Binder substitutions against flagellar protein FlbD

The target was flagellar protein FlbD from Geomicrobium.

Target sequence: MIPLTRLDGQPFYLQLVHIVTVEELPDTTITLVGNRKLVVRESLHEVNEAIEAKLMMYGVAAASKQEEDV

Starting minibinder: FRRMRRHLRRLQWPLEIMRLAAVLIRSSKSPESAARNQGFFRKTRAFARAVLAAIEAAGSDDPEEQYLIREYRRELRRHSREFRRLVQ

The predicted pose of the binder on its target:
């Protein structure tokens, strides 16, 4: 999950599994599964960095599993 | 209890990482970010391929497990095709 902020300032968490695209239109717009759209206060860069931070966490988990024989 | 179902559960996160890396590659405005996320994709794909190969070598007589293995292989191939289109 990543923390985001609606345009009205209300914080929420978004599950990464739901994300389909991230665009600037010109506000940062996230398209979810089912073609539902969210507009958030975070910049495109901030959203991409939040997603990438989660990818780094998964990479650490994968490295740990390499130490265990499969 | 079968180890195969535990292995199949372990395979869900690699597909998710591959999908999200593709999202980041599409949305990236910098070559450095795109290259970094291409690396995430390739590393995760290698892991998923290795685990899938081990599962296929072990085999399964359970039709439900056979279906899940085929579904995973199809999803892995689909994400790989989409990635190749992104890096052209």
């Amino acid at each position: 999950m990543i923390p985001l902020t609606r345009l009205d300032g209300q914080p929420f968490y978004l599950q990464l599994v739901h994300i389909v695209t991230v665009e600037e239109l010109p506000d940062t717009t996230i398209t979810l599964v089912g073609n539902r759209k969210l507009v958030v206060r975070e910049s495109l860069h901030e959203v991409n960095e939040a997603i990438e931070a989660k990818l780094m966490m998964y990479g650490v988990a994968a490295a740990s599993k390499q130490e265990e024989d499969v | 209890f079968r180890r195969m179902r535990r292995h199949l559960r372990r395979l869900q996160w690699p597909l998710e990482i591959m999908r999200l890396a593709a999202v980041l590659i599409r949305s990236s405005k910098s070559p450095e970010s795109a290259a970094r996320n291409q690396g995430f994709f390739r590393k995760t794909r290698a892991f998923a391929r290795a685990v899938l190969a081990a599962i296929e070598a072990a085999g399964s007589d359970d039709p439900e497990e056979q279906y899940l293995i085929r579904e995973y292989r199809r999803e892995l191939r689909r994400h790989s095709r989409e990635f190749r289109r992104l890096v052209q």

All structures here were predicted, and every binding outcome was computed from them rather than measured.

1. The first candidate carried the binder substitutions P14F and S28T, and its modelled interaction was stronger than the starting design's. P14, in helix 1, had made no lasting contact, whereas F14 rested against target A62. T28, in a loop, gained only a faint contact with target N48. The added nonpolar surface or the removal of a helix-disrupting proline may have helped, but neither substitution was tested alone. This candidate became the template, the design on which further substitutions were made.

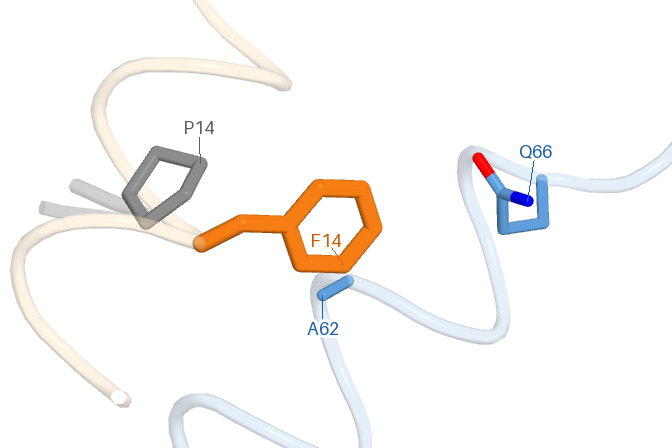
Binder P14F beside target A62 and Q66, with the old side chain gray, the new one orange and target residues blue. Each close-up shows one of several predicted models, with close polar atoms joined by dashes; the text counts only contacts that most of the models share.

2. R10D with S27L made the modelled interaction far weaker. In the template, binder R10 lay against target K65 and Q66 and hydrogen-bonded to the K65 backbone, while binder S27 touched target V22 and hydrogen-bonded to N48. The candidate could not be placed reliably, so charge reversal and a lost hydroxyl were only possible explanations. The template was kept.

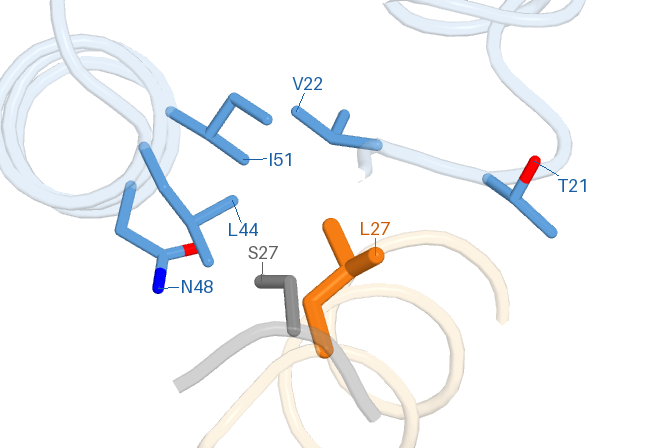
Binder S27L among target T21, V22, L44, N48 and I51.

3. With R9D and S27I, the modelled interaction weakened sharply, and both were discarded. No dependable binding geometry emerged. Since binder R9 had no regular target partner, suspicion fell on position 27, where isoleucine, like leucine, added bulk and could not supply serine's hydrogen bond to target N48.

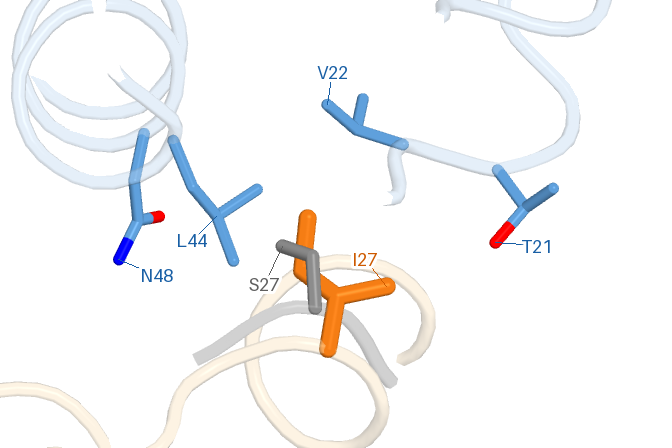
Binder S27I near target T21, V22, L44 and N48.

4. F14Y and R26K left the modelled interaction about the same. Binder Y14 met target A62 as phenylalanine had, suggesting that either ring suited the site. Binder K26 lost arginine's hydrogen bond to the target V20 backbone, while new hydrogen bonds elsewhere, including one from binder S33 to target E52, may have compensated. The template did not change.

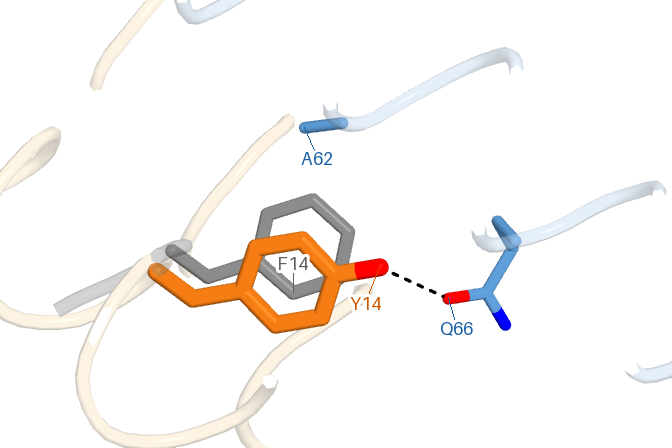
Binder F14Y next to target A62 and Q66.

5. Pairing I17Q with R19K gave a much weaker modelled interaction, and the pair was dropped. Binder I17 had nestled against target L55 and Y58, and binder R19 had hydrogen-bonded to the target backbone at L16 and I19. Glutamine probably suited that nonpolar patch poorly, and lysine offered fewer hydrogen-bonding arrangements than arginine. No trustworthy complex was predicted, and the two effects could not be separated.

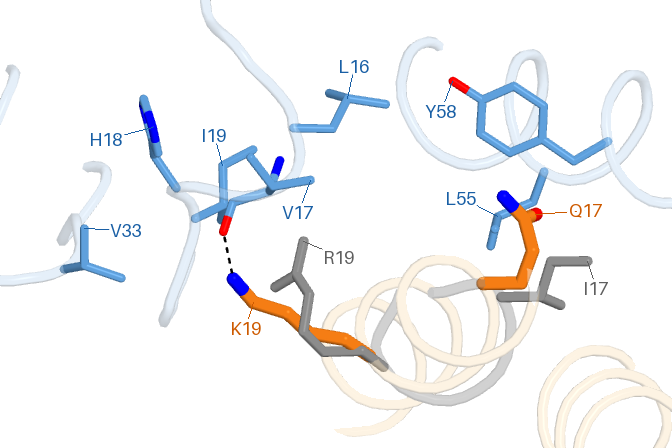
Binder I17Q and R19K with target residues including L16, I19, L55 and Y58.

6. The modelled interaction got weaker with R3K and R19N, so the template stood. Binder position 3 made no persistent contact in either form. Binder N19 still hydrogen-bonded to the target I19 backbone but lost arginine's bond to L16 and its contact with V17. Asparagine's shorter reach was the likelier cause.

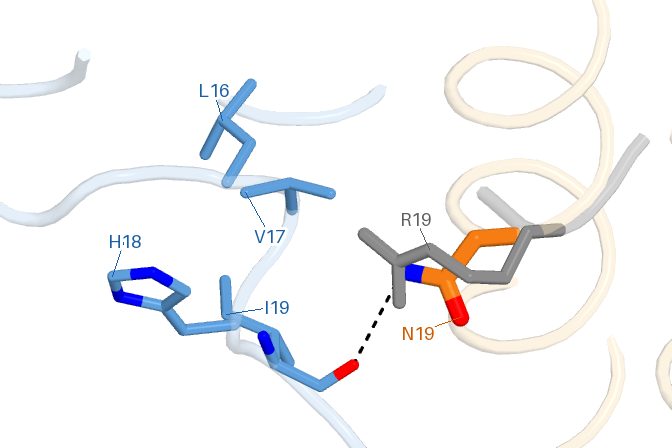
Binder R19N alongside target L16, V17, H18 and I19.

7. A21F alone made the modelled interaction far stronger. Binder A21, in helix 1, had only grazed target L55, whereas the phenyl ring settled against it. Binder L20 also shifted from target Y58 to L55, and binder R36 gained a salt bridge to target E49. Fuller burial of the nonpolar L55 plausibly outweighed the contacts lost elsewhere. This candidate became the template.

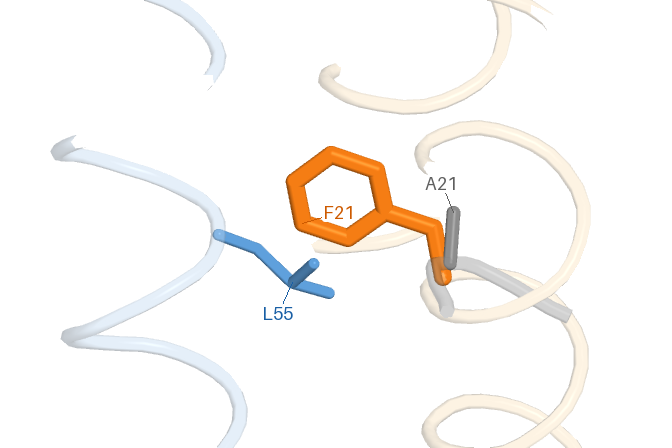
Binder A21F beside target L55.

8. F21L and K29I together greatly weakened the modelled interaction, and neither was kept. Binder F21 had covered target L55, while K29, in the binder's loop, had formed a salt bridge with target E24 and leaned on L44. The candidate's placement was uncertain. Losing the ring, the charge pair or both could have accounted for the decline.

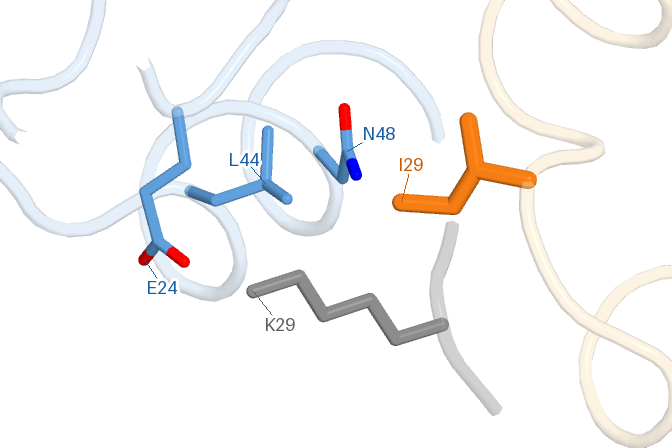
Binder K29I, laid onto the template's pose, with target E24, L44 and N48.

9. The single substitution R36L produced a far weaker modelled interaction and was set aside. From helix 2, binder R36 had formed salt bridges with target E49 and E52. Although the new complex could not be modelled with confidence, the result suggested that a shorter, uncharged side chain was a poor match for this acidic patch.

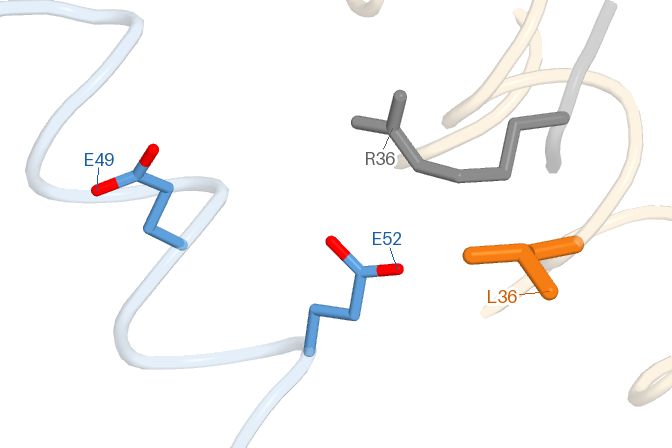
Binder R36L near target E49 and E52.

10. When R36Y was combined with A50Y, the modelled interaction became much weaker, leaving the template in place. No reliable arrangement was found. Tyrosine could not reproduce binder R36's salt bridges to target E49 and E52, a reading consistent with the leucine result. Binder A50 had only brushed target Q66, but a large ring there may have carried its own cost.

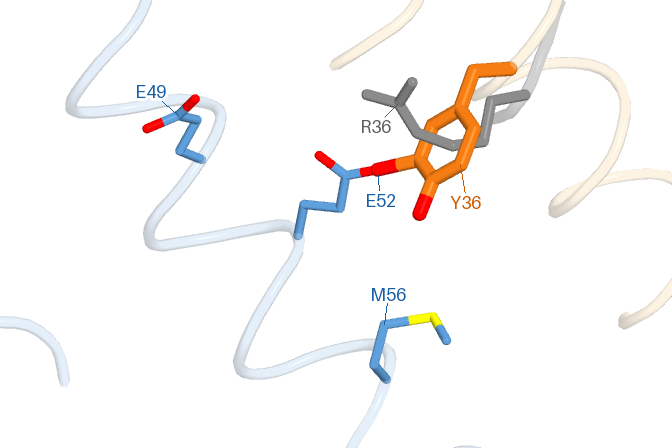
Binder R36Y with target E49, E52 and M56.

11. The candidate bearing R19F and N37Y had a far weaker modelled interaction and was not retained. In the template, binder R19 hydrogen-bonded to the target backbone at V17 and I19, and binder N37 scarcely reached target E52. A phenyl ring could not donate those bonds, though this pair, which had no well-defined bound position, did not by itself show which substitution was responsible.

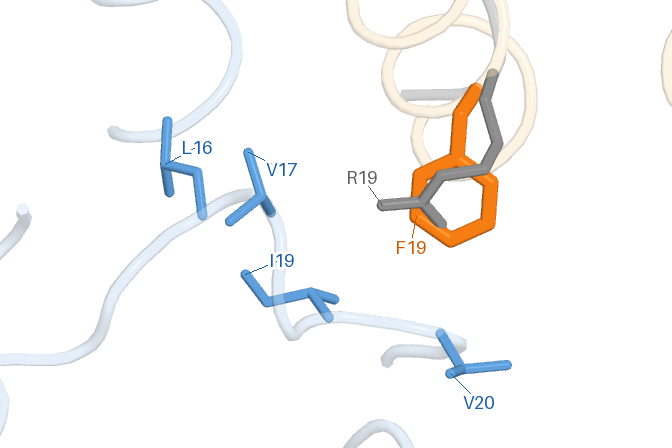
Binder R19F beside target L16, V17, I19 and V20.

12. R19V plus S27F weakened the modelled interaction severely, and the template remained. Both put nonpolar groups where binder side chains had formed hydrogen bonds, R19 to the target backbone and S27 to target N48. The predicted complex was too uncertain to interpret, but the loss of polar contacts fitted the earlier candidates at both positions.

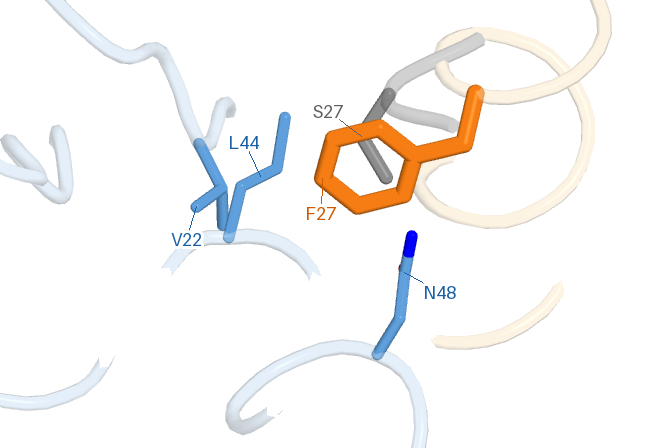
Binder S27F among target V22, L44 and N48.

13. On its own, N37Y strengthened the modelled interaction, giving a new template. The tyrosine, in binder helix 2, lay against target E52, probably covering more of that side chain than asparagine could. Binder R19 and S27 gained hydrogen bonds to the target backbone at L16 and V22 respectively, although binder R36 lost its bridge to target E49. This result pointed to R19F as the damaging substitution in candidate 11.

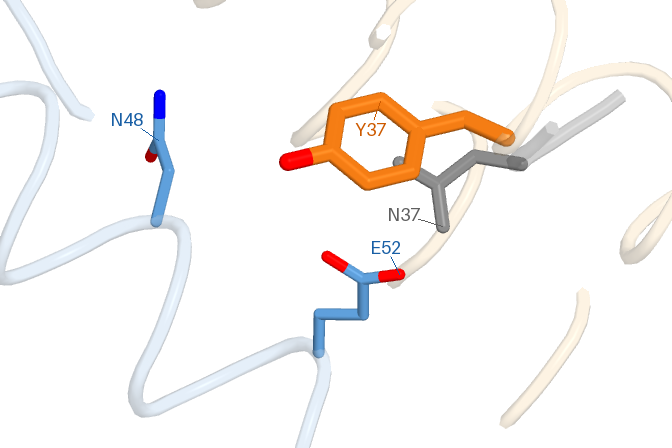
Binder N37Y next to target N48 and E52.

14. R36L, made this time on the template containing Y37, left the modelled interaction far weaker and was rejected. Binder R36 had paired with target E52, whereas leucine found no stable partner, and binder S27 lost its bond to the target V22 backbone. New contacts, including a hydrogen bond from binder Y37 to target E52, apparently could not replace the salt bridge.

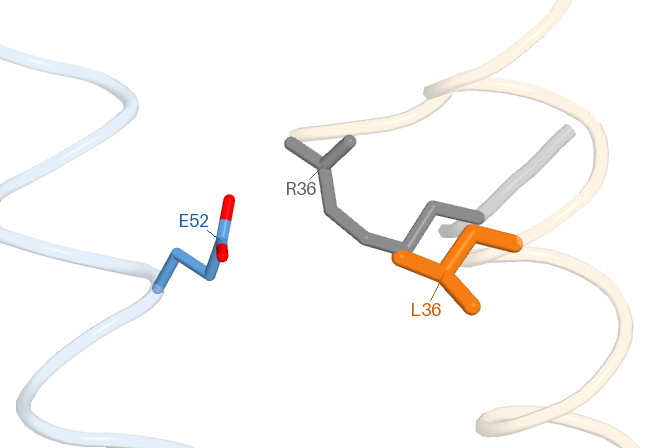
Binder R36L beside target E52.

15. With H7R and F40H, the modelled interaction grew stronger, and both entered the template. Binder R7 came just within reach of target D69, where a positive charge might have been favorable. Binder H40 sat against target M56 as phenylalanine had, and binder R36 added close contact with target E52. These modest changes did not clearly explain the gain, and neither substitution was isolated.

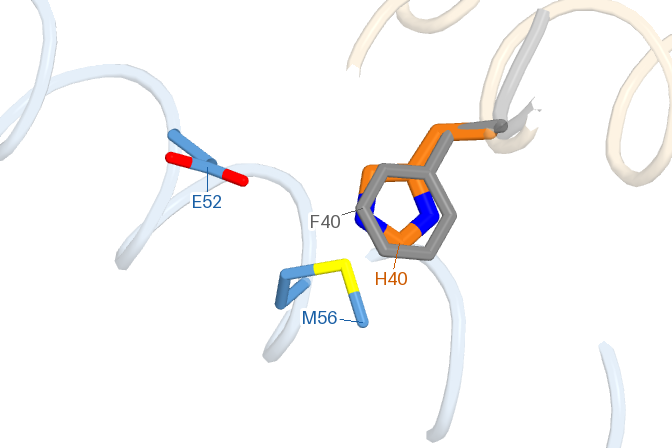
Binder F40H near target E52 and M56.

16. F1S and W13L yielded a stronger modelled interaction and were carried into the template. Binder position 1 had no consistent contact before or after. Binder W13 had rested on target A62, while L13 only skimmed Y58 and A62. Target Q66 gained hydrogen bonds with binder R10 and, through a backbone group, F47. The smaller leucine may have let this region settle, although a contribution from F1S could not be excluded.

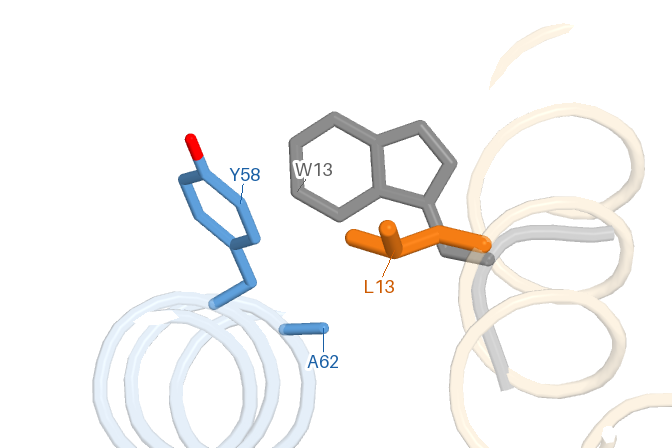
Binder W13L with target Y58 and A62.

17. After L13V and F47Y, the modelled interaction was essentially unchanged, and the template was kept. Binder V13 touched target A62 only lightly. Binder Y47 preserved phenylalanine's contact with target A63 and the backbone hydrogen bond with Q66, and it lay more fully against Q66. Both substitutions appeared conservative enough to be tolerated.

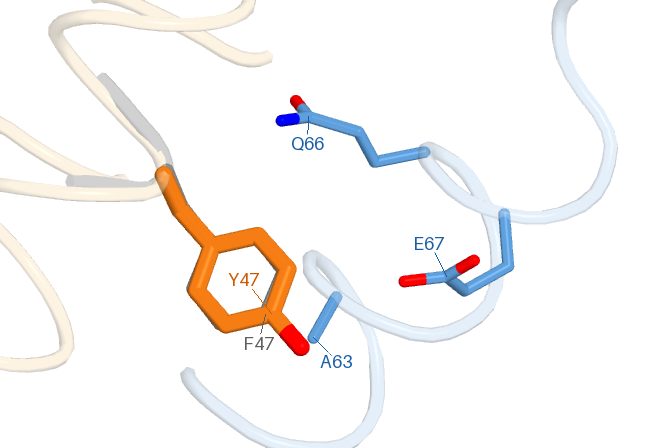
Binder F47Y alongside target A63, Q66 and E67.

18. R19M together with V23M made the modelled interaction weaker, and neither was adopted. Binder M19 lost arginine's hydrogen bonds to the target backbone at V17 and I19 and made no lasting contact in their place. Binder position 23 shifted from target V20 and T21 to T21 and V22, and target Q66 lost contacts with binder R10 and F14. The missing arginine was a plausible cause, though V23M may have contributed.

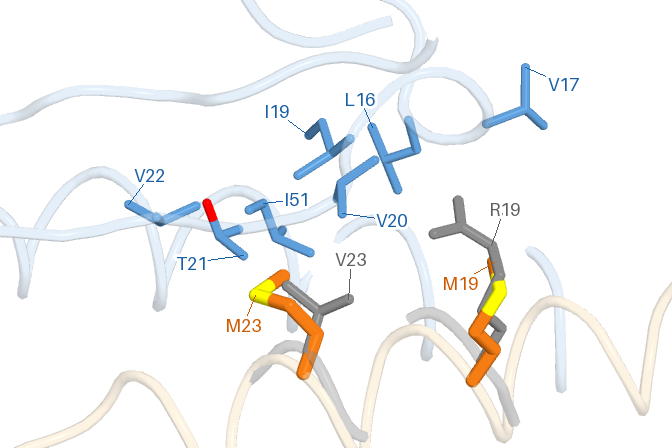
Binder V23M and R19M with target residues including V17, I19, V20, T21 and V22.

The best design overall was candidate 16, whose modelled interaction was far stronger than the starting design's. It carried F1S, H7R, W13L, P14F, A21F, S28T, N37Y and F40H, and its interface was predicted with confidence.

Final sequence: SRRMRRRLRRLQLFLEIMRLFAVLIRSTKSPESAARYQGHFRKTRAFARAVLAAIEAAGSDDPEEQYLIREYRRELRRHSREFRRLVQ

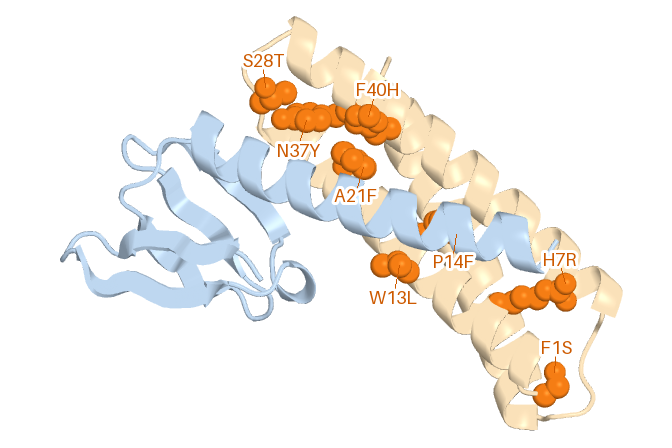
The whole final complex, with the target pale blue, the binder pale orange and side chains that differ from the start as orange spheres.

Taken together, the predictions favored a nonpolar face on binder helix 1. Binder I17, L20 and F21 gathered around target L55, with binder V23 and L24 extending the contact toward target V20 and I51. The ring at binder position 21 brought the clearest gain. Rings also suited binder position 37 against target E52, position 40 against M56, and positions 14 and 47 near A62, A63 and Q66, while binder position 13 did not need one.

Around that face, the predictions favored specific polar side chains on the binder: arginine at 36 for target E52, arginine at 19 for the target backbone, and a small serine at 27 for target V22 and N48. Further salt bridges joined binder K29 to target E24, and binder R6 and R10 to target D69. The best-supported change to avoid was removing the positive charge at binder position 36. Replacing binder R19, even with lysine, or putting a bulky nonpolar residue at 27 always accompanied a weaker modelled interaction, although those substitutions were only tested in pairs.